Engineer: Which surface of the target does this nanobody cover? The target is the bacterial UPF0235 protein Ga0061068_102145.

Target sequence: MNEASPIRLEPEAVVVRLHVQPGAKRSQWAGRHGEAMKLRVAAPAVDGKANEALVRFLAEFCGVPRAAIAIVQGETGRAKRVRIATSDPQAVAARLETLL

Starting binder: EVQLVESGGGLVQPGGSLRLSCAASGFKGFLGLMSWVRQAPGKGLEWVATILSSGRSTYYVDSVKGRFTISRDNAKKSLYLQMNSLRAEDTAVYYCARLIPDGNSPNPGGKKFHRGQGTLVTVSS

Computed backbone of the complex, before any changes:
């Protein structure tokens, strides 16, 4: 039901669709990539390093522990679904929506 | 200045229906995620429903699922709550709300948001 929005709320989490671009000089949001939010990460496109940079960046941006962040689809690809566990999913979603 | 104005409240019998409206003005673009919250007499604010900016993703507190429908018209900068099968426990002042994103970590103890003056819904036989 969320094809038009990259953000979906759950009772104790937010799930986001991302397009992750590795190899950047700094990690930063870069608008949309289709129906996904585009995130550039300061890490090479090698096993695990881009995912580690992604988790670190999202945890800082959303104000949650790194352990709250799970890549639930697309662990090896650029198109990813990421689940952000939080006791306040509306606040996390509202922050993410400022990027759209 | 950002303004949210709720309307459509009133007195209704149990089982009845009401449609609430919220008009937003003073926003210079993206409204984002919008919500309805309510406050019953002597109680704190309770979240009721949320709709994401596209209008396609909706979320409800369990007590209103299947009875209430949140919707929005982005061209009119308006938010709506269709309330069916109303119950006495739905009696409250209903507020249209827009969460203000915190520049730092989300505040675990509270939220900052824009809201209007509210519209009173009374469900009584």
């Amino acid at each position: 039901m969320n094809e038009a929005s990259p953000i979906r709320l759950e009772p104790e989490a937010v799930v986001v669709r991302l397009h992750v671009q590795p190899g950047a000089k700094r990690s930063q949001w870069a608008g949309r990539h289709g129906e996904a939010m585009k995130l550039r990460v300061a890490a090479p496109a090698v096993d695990g390093k881009a995912n580690e940079a992604l988790v670190r960046f999202l945890a800082e941006f959303c104000g949650v522990p790194r352990a709250a962040i799970a890549i639930v689809q697309g662990e090896t690809g650029r198109a990813k679904r990421v689940r952000i566990a939080t006791s306040d999913p509306q606040a996390v979603a509202a922050r993410l929506e400022t990027l759209l | 200045e950002v303004q949210l104005v709720e309307s459509g409240g009133g007195l209704v019998q149990p089982g009845g229906s009401l449609r609430l409206s919220c008009a937003a003005s003073g926003f210079k673009g993206f409204l984002g995620l919008m919500s309805w919250v309510r406050q019953a007499p002597g109680k704190g604010l309770e979240w009721v429903a949320t709709i994401l900016s596209s209008g396609r993703s909706t979320y409800y507190v369990d007590s209103v699922k299947g009875r209430f429908t949140i919707s929005r018209d982005n061209a009119k900068k308006s938010l709506y709550l269709q309330m069916n099968s109303l119950r006495a426990e739905d009696t409250a002042v209903y507020y249209c709300a827009r969460l203000i994103p915190d520049g730092n970590s989300p505040n675990p103890g509270g939220k900052k948001f824009h809201r209007g003056q509210g519209t009173l819904v009374t469900v009584s036989s």

Analyst: Mainly a helix near the target's C-terminus and a strand near its N-terminus. Every structure and outcome here is a computational prediction, with no assay behind it. Numbering runs sequentially along each chain, not by an antibody scheme. Each round mutates the incumbent, the best design so far.

Engineer: With glycine in place of Leu99 and lysine in place of Ser105, both in CDR3, does the binder hold on as well as before?

Analyst: No, it is predicted to hold less well, so the start stays. Leu99 rests against target Gln90, while Ser105 has no lasting contact. Glycine removes that side chain and may loosen the loop, but the variant cannot be placed reliably, and neither mutation can be singled out.

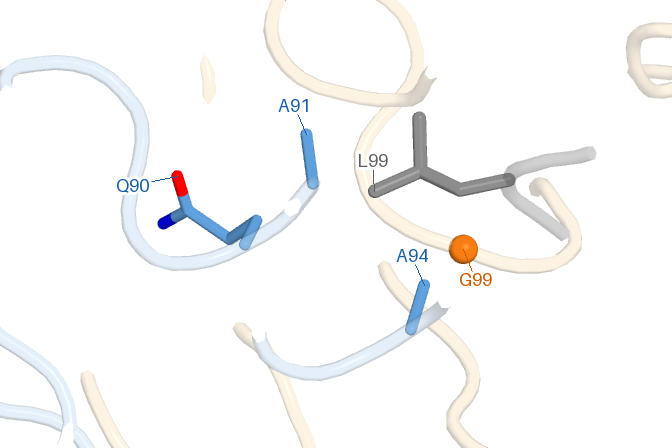
Glycine in place of Leu99, overlaid on the earlier pose near target Gln90 and Ala94, with the old side chain gray, the new residue orange and the target blue. Only one of the repeated predictions is pictured each time, with dashes for its possible hydrogen bonds; the text counts only contacts that most of the models share.

Engineer: What do lysine in place of Ser53 and tyrosine in place of Ser57, in CDR2, do to affinity?

Analyst: They lower predicted affinity. Ser53 hydrogen-bonds to target Glu97 through both backbone and side chain, and Ser57 grazes target Ser5. Larger residues may crowd these spots, though the variant's position is uncertain.

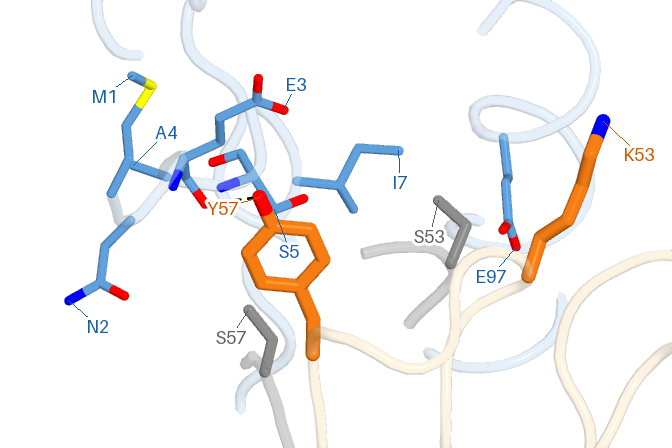
Lysine in place of Ser53 and tyrosine in place of Ser57, with target Ser5, Ile7 and Glu97.

Engineer: Is the binder stronger or weaker with glutamate in place of Ser57 and phenylalanine in place of Tyr59?

Analyst: Weaker, as modelled. Tyr59, also in CDR2, lies against target Arg8 and Leu9 and hydrogen-bonds to the Leu9 backbone. Phenylalanine lacks its hydroxyl and glutamate adds a charge, but no dependable structure shows which matters.

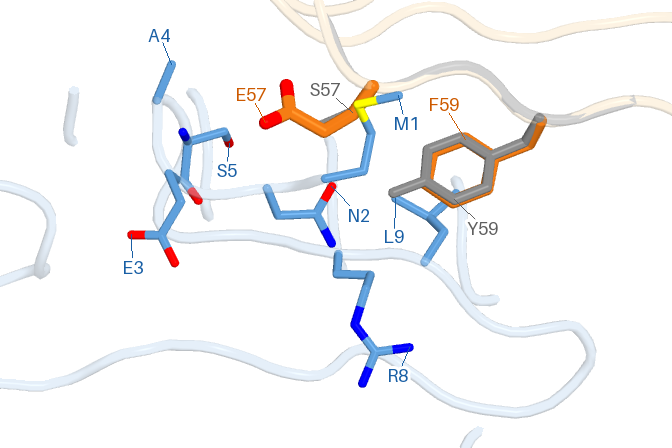
Glutamate in place of Ser57 and phenylalanine in place of Tyr59, overlaid on the earlier pose near target Ser5, Arg8 and Leu9.

Engineer: How does isoleucine in place of Gly32, in CDR1, rank against the incumbent?

Analyst: Below it in predicted binding. Gly32 only brushes target Glu97. A branched side chain may not fit there or may distort the loop, but the modelled complex is too uncertain to say.

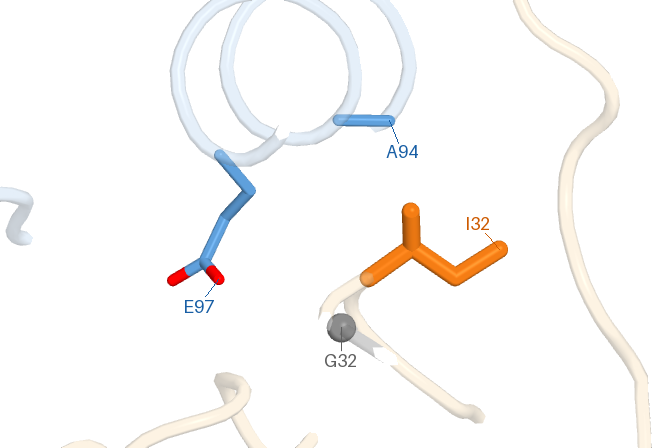
Isoleucine in place of Gly32, with target Ala94 and Glu97.

Engineer: With leucine in place of Gly103, in CDR3, does it hold on as well?

Analyst: Yes, and even better by prediction, so this becomes the incumbent. Glycine hardly reaches target Arg95, whereas leucine settles against Arg95 and Thr98, plausibly covering their nonpolar portions. Elsewhere, binder Thr50 gains a hydrogen bond to target Gln90, while binder Leu99 loses contact with it.

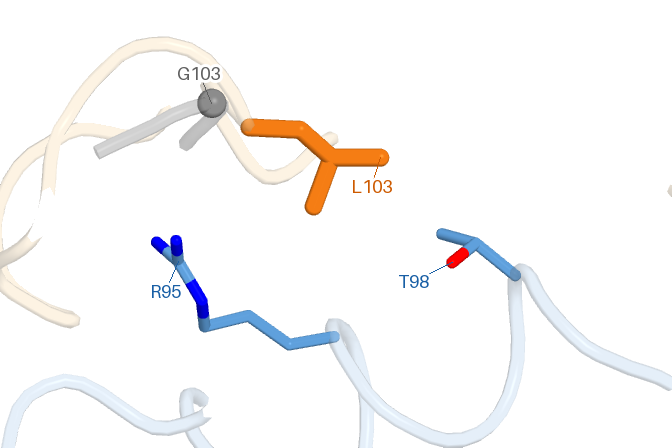
Leucine in place of Gly103, with target Arg95 and Thr98.

Engineer: What do methionine in place of Phe30, in CDR1, and alanine in place of Pro101, in CDR3, do to affinity?

Analyst: They lower computed affinity. Neither residue at 30 keeps a steady contact. Pro101 covers target Ala94, Arg95 and Thr98, while the smaller alanine reaches only Arg95. Binder Leu33 also loses its backbone hydrogen bond to target Glu97. Either loss could contribute.

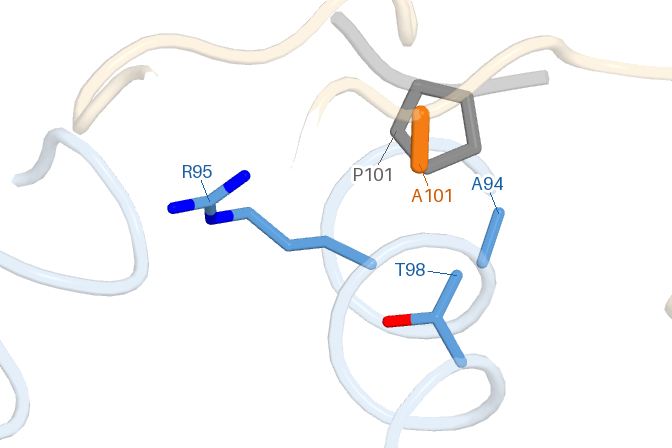
Alanine in place of Pro101, with target Ala94, Arg95 and Thr98.

Engineer: Does methionine in place of Pro101 make a stronger binder or a weaker one?

Analyst: A weaker one, by prediction, with no trustworthy placement. Proline fits compactly against the target helix, and a long, flexible side chain may be too much for that space.

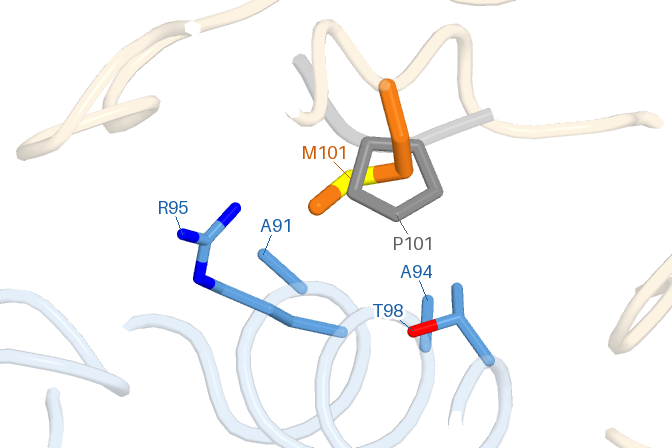
Methionine in place of Pro101, with target Ala94, Arg95 and Thr98.

Engineer: Where does phenylalanine in place of Tyr59 rank by itself?

Analyst: About level in predicted binding, so the incumbent stays. The hydrogen bond to target Leu9 goes, but the ring meets Leu9, Glu10 and Pro11, and binder Pro108 and Lys111 reach target Ala91. The added packing may compensate.

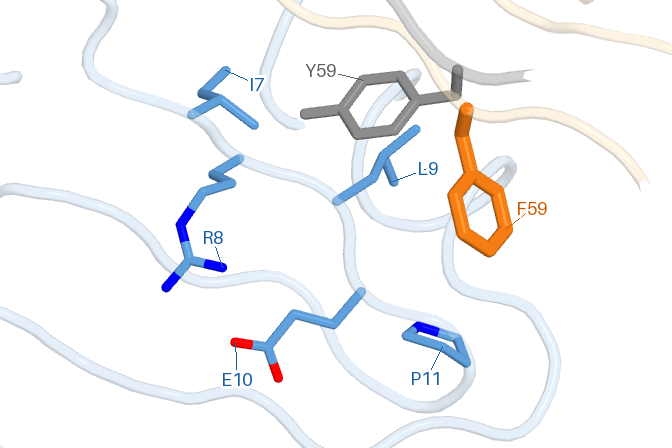
Phenylalanine in place of Tyr59, with target Leu9, Glu10 and Pro11.

Engineer: With serine in place of Leu52, in CDR2, does the binder keep its grip?

Analyst: No, its predicted grip is far weaker, and its position becomes unclear. Leu52 bridges Ile7 and Leu9 on the target strand and Glu97 on the helix. Small, polar serine probably leaves that largely hydrophobic junction unfilled.

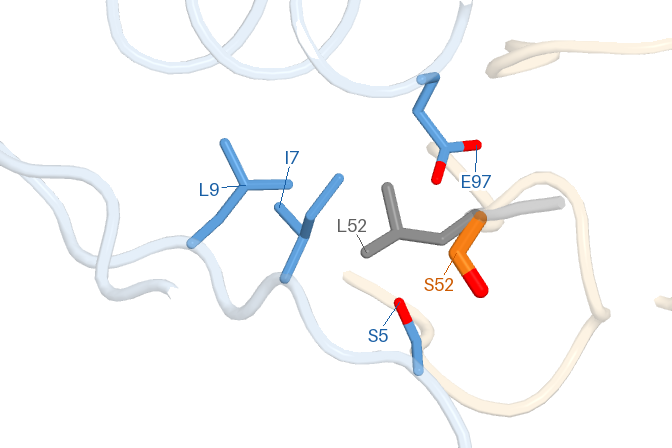
Serine in place of Leu52, overlaid on the earlier pose near target Ile7, Leu9 and Glu97.

Engineer: What does methionine in place of Phe30 do alone?

Analyst: Nothing meaningful; predicted affinity holds steady, and Phe30 stays. Neither side chain engages the target consistently. Binder Leu33 again loses its bond to target Glu97, which points to alanine at 101 as the likely cause of the earlier pair's decline.

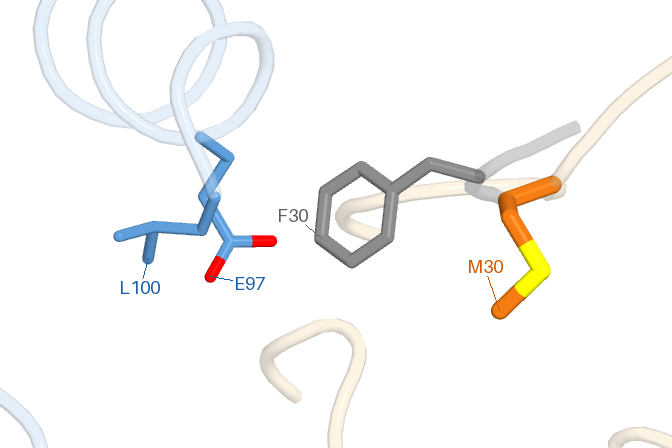
Methionine in place of Phe30, with target Glu97 and Leu100.

Engineer: Is it stronger or weaker with asparagine in place of Arg56, in CDR2, and valine in place of Pro101?

Analyst: Stronger, as modelled, and both carry forward. Asn56 gives up arginine's contact with target Ala4, while valine covers the same helix residues as proline. Binder Leu99 regains target Gln90, and binder Leu103 reaches target Phe61. Compact valine may seat the loop better, but neither mutation is tested alone.

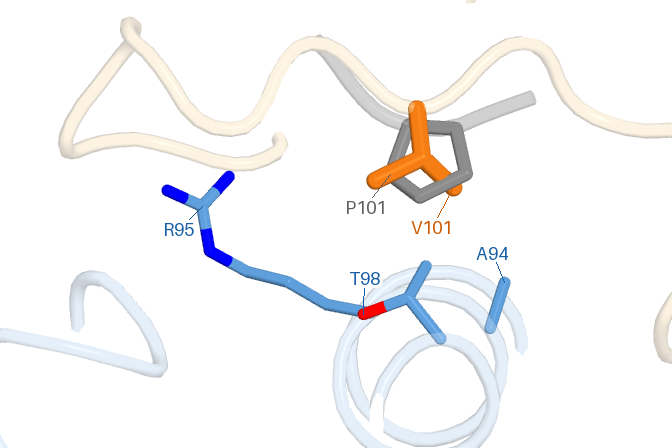
Valine in place of Pro101, with target Ala94, Arg95 and Thr98.

Engineer: How does asparagine in place of Leu33, in CDR1, rank?

Analyst: Far below the incumbent in predicted binding, without a reliable structure. Leu33 covers target Ala93 and Ala94, and its backbone hydrogen-bonds to Glu97. Asparagine is similar in size, but alanine methyl groups offer its amide no partners, so burying it is probably costly.

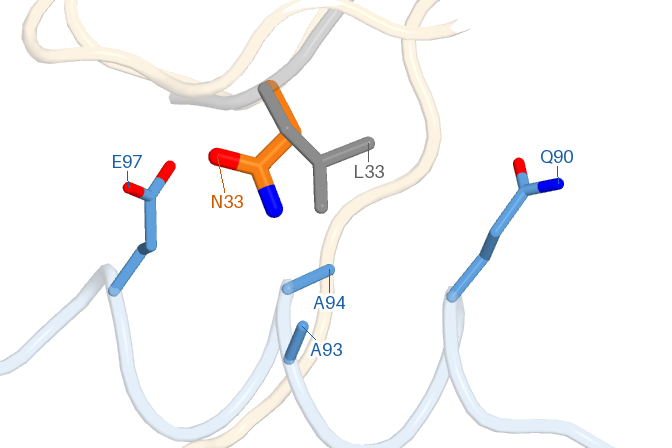
Asparagine in place of Leu33, overlaid on the earlier pose near target Ala93, Ala94 and Glu97.

Engineer: With tyrosine in place of Ser53 and phenylalanine in place of Tyr59, does it hold on as well?

Analyst: No, it is expected to hold less well. Position 53 keeps its backbone bond to target Glu97 but loses the side-chain bond. Phe59 touches target Leu9 and Pro11, while binder Ser57 takes over bonding to the Leu9 backbone. Phe59 alone is neutral on an earlier incumbent, so suspicion falls on replacing Ser53.

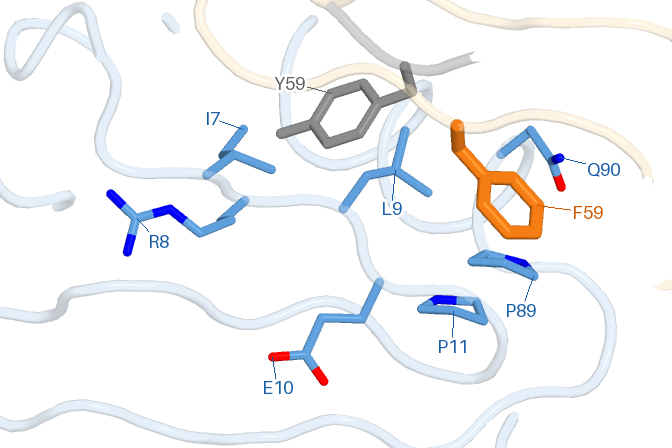
Phenylalanine in place of Tyr59, with target Leu9, Pro11 and Gln90.

Engineer: What does lysine in place of Phe30 do to affinity?

Analyst: Computed affinity hardly moves, and the incumbent stays. Here Phe30 leans on target Glu97 and Thr98; lysine instead hydrogen-bonds to the backbone of target Leu100. Binder Asn56 gains a bond to target Glu3, while binder Tyr59 loses its bond to target Leu9. The exchanges seem to balance.

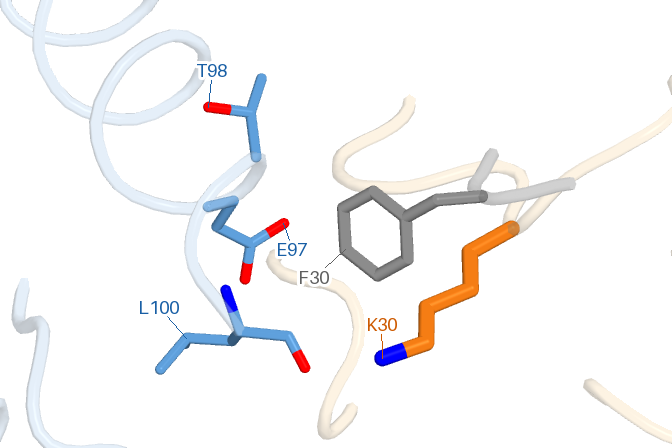
Lysine in place of Phe30, with target Glu97, Thr98 and Leu100.

Engineer: Does aspartate in place of Ser54, in CDR2, make it stronger or weaker?

Analyst: Stronger in the predictions, giving a new incumbent. Serine only skims target Ser5, whereas aspartate rests against it and hydrogen-bonds to its backbone. That fuller contact with the target's N-terminal loop may outweigh binder Leu52 losing touch with target Leu9.

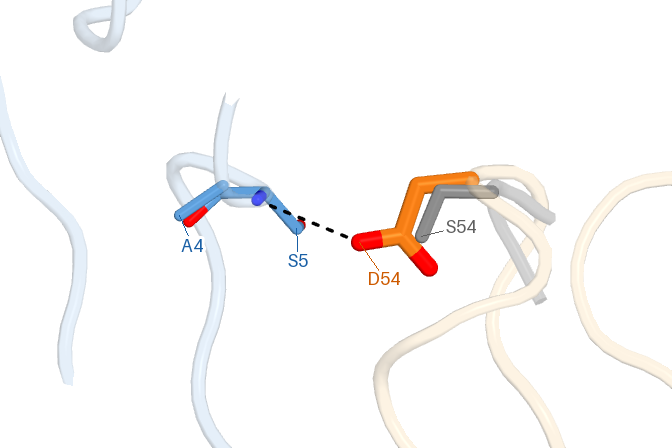
Aspartate in place of Ser54, with target Ala4 and Ser5.

Engineer: Where does glutamate in place of Tyr59 rank?

Analyst: Roughly level in modelled binding, so it is not kept. Glutamate lies along target Leu9, Glu10 and Pro11 without tyrosine's hydrogen bond. Binder Thr50 and Asp54 lose their bonds to target Gln90 and Ser5, perhaps offset by new packing from binder Leu33 and Thr50.

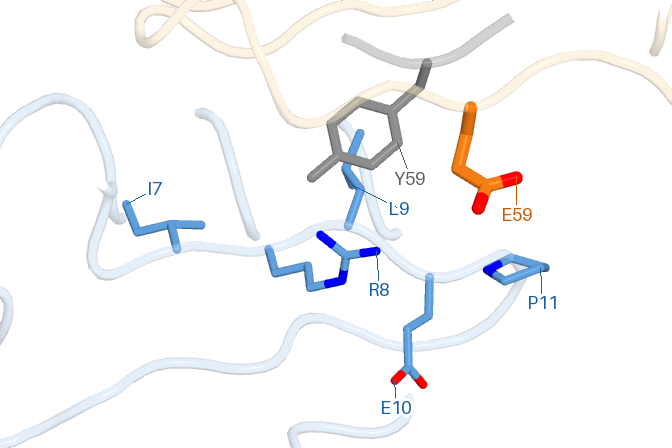
Glutamate in place of Tyr59, with target Leu9, Glu10 and Pro11.

Engineer: With arginine in place of Asn56 and asparagine in place of Tyr59, does it hold on as well?

Analyst: Yes, it is predicted to hold even better, and both are kept. Position 56 makes only glancing contact either way. Asn59 stays against target Leu9 and trades tyrosine's hydrogen bond for bonds to the Glu10 backbone and Gln90. Binder Leu52 gains target Arg8 and Leu9, though binder Thr50 and Asp54 lose their hydrogen bonds. An amide linking strand and helix could explain the gain, but this round does not isolate it.

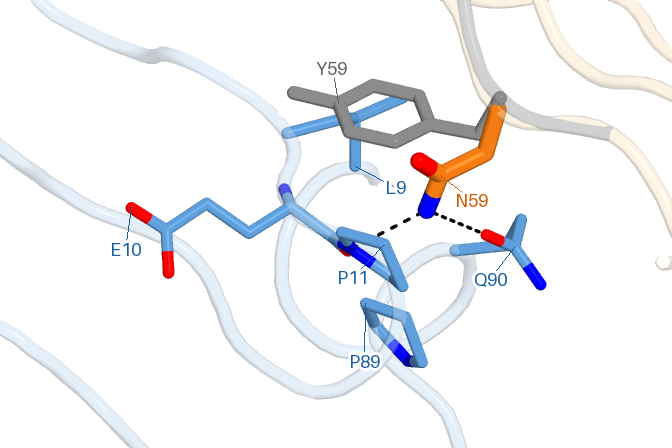
Asparagine in place of Tyr59, with the old binder overlaid on the new pose near target Leu9, Glu10 and Gln90.

Engineer: Which design is best overall?

Analyst: That one, with predicted binding far better than the start's. It carries Asp54, Asn59, Val101 and Leu103, with the original Arg56 restored.

Final binder: EVQLVESGGGLVQPGGSLRLSCAASGFKGFLGLMSWVRQAPGKGLEWVATILSDGRSTNYVDSVKGRFTISRDNAKKSLYLQMNSLRAEDTAVYYCARLIVDLNSPNPGGKKFHRGQGTLVTVSS

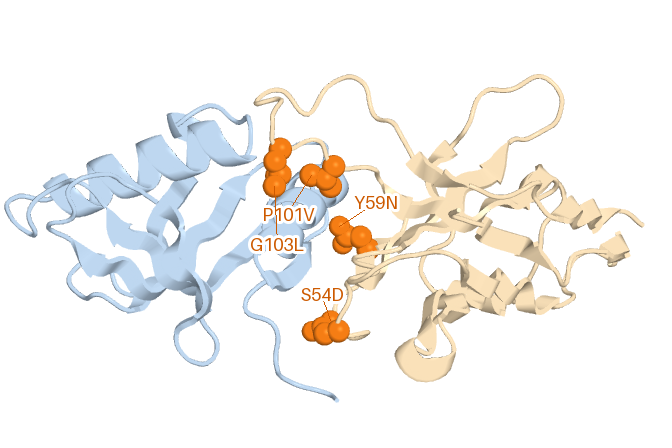
The final complex, with the target pale blue, the binder pale orange and side chains that differ from the start as orange spheres.

Engineer: What does this target want from a binder?

Analyst: The predictions favor hydrophobic anchors: binder Leu33 over the target's helix alanines, and Leu52 between strand and helix. The polar replacements tried there cost most. Near target Glu97, they favor keeping binder Gly32 and the hydrogen-bonding Ser53, and avoiding bulk at both.

In CDR3, they favor leucine at 103 and a compact nonpolar residue at 101, valine or proline over alanine or methionine. Binder Trp47 and Leu99 against target Gln90, and binder Lys111's salt bridge to target Asp88, also line the interface, though none is tested alone.

Binder position 30 is tolerant, aspartate is favored over serine at 54, and 59 needs no aromatic ring: the top-ranked design has a short amide there, hydrogen-bonding to both the target's strand and its helix.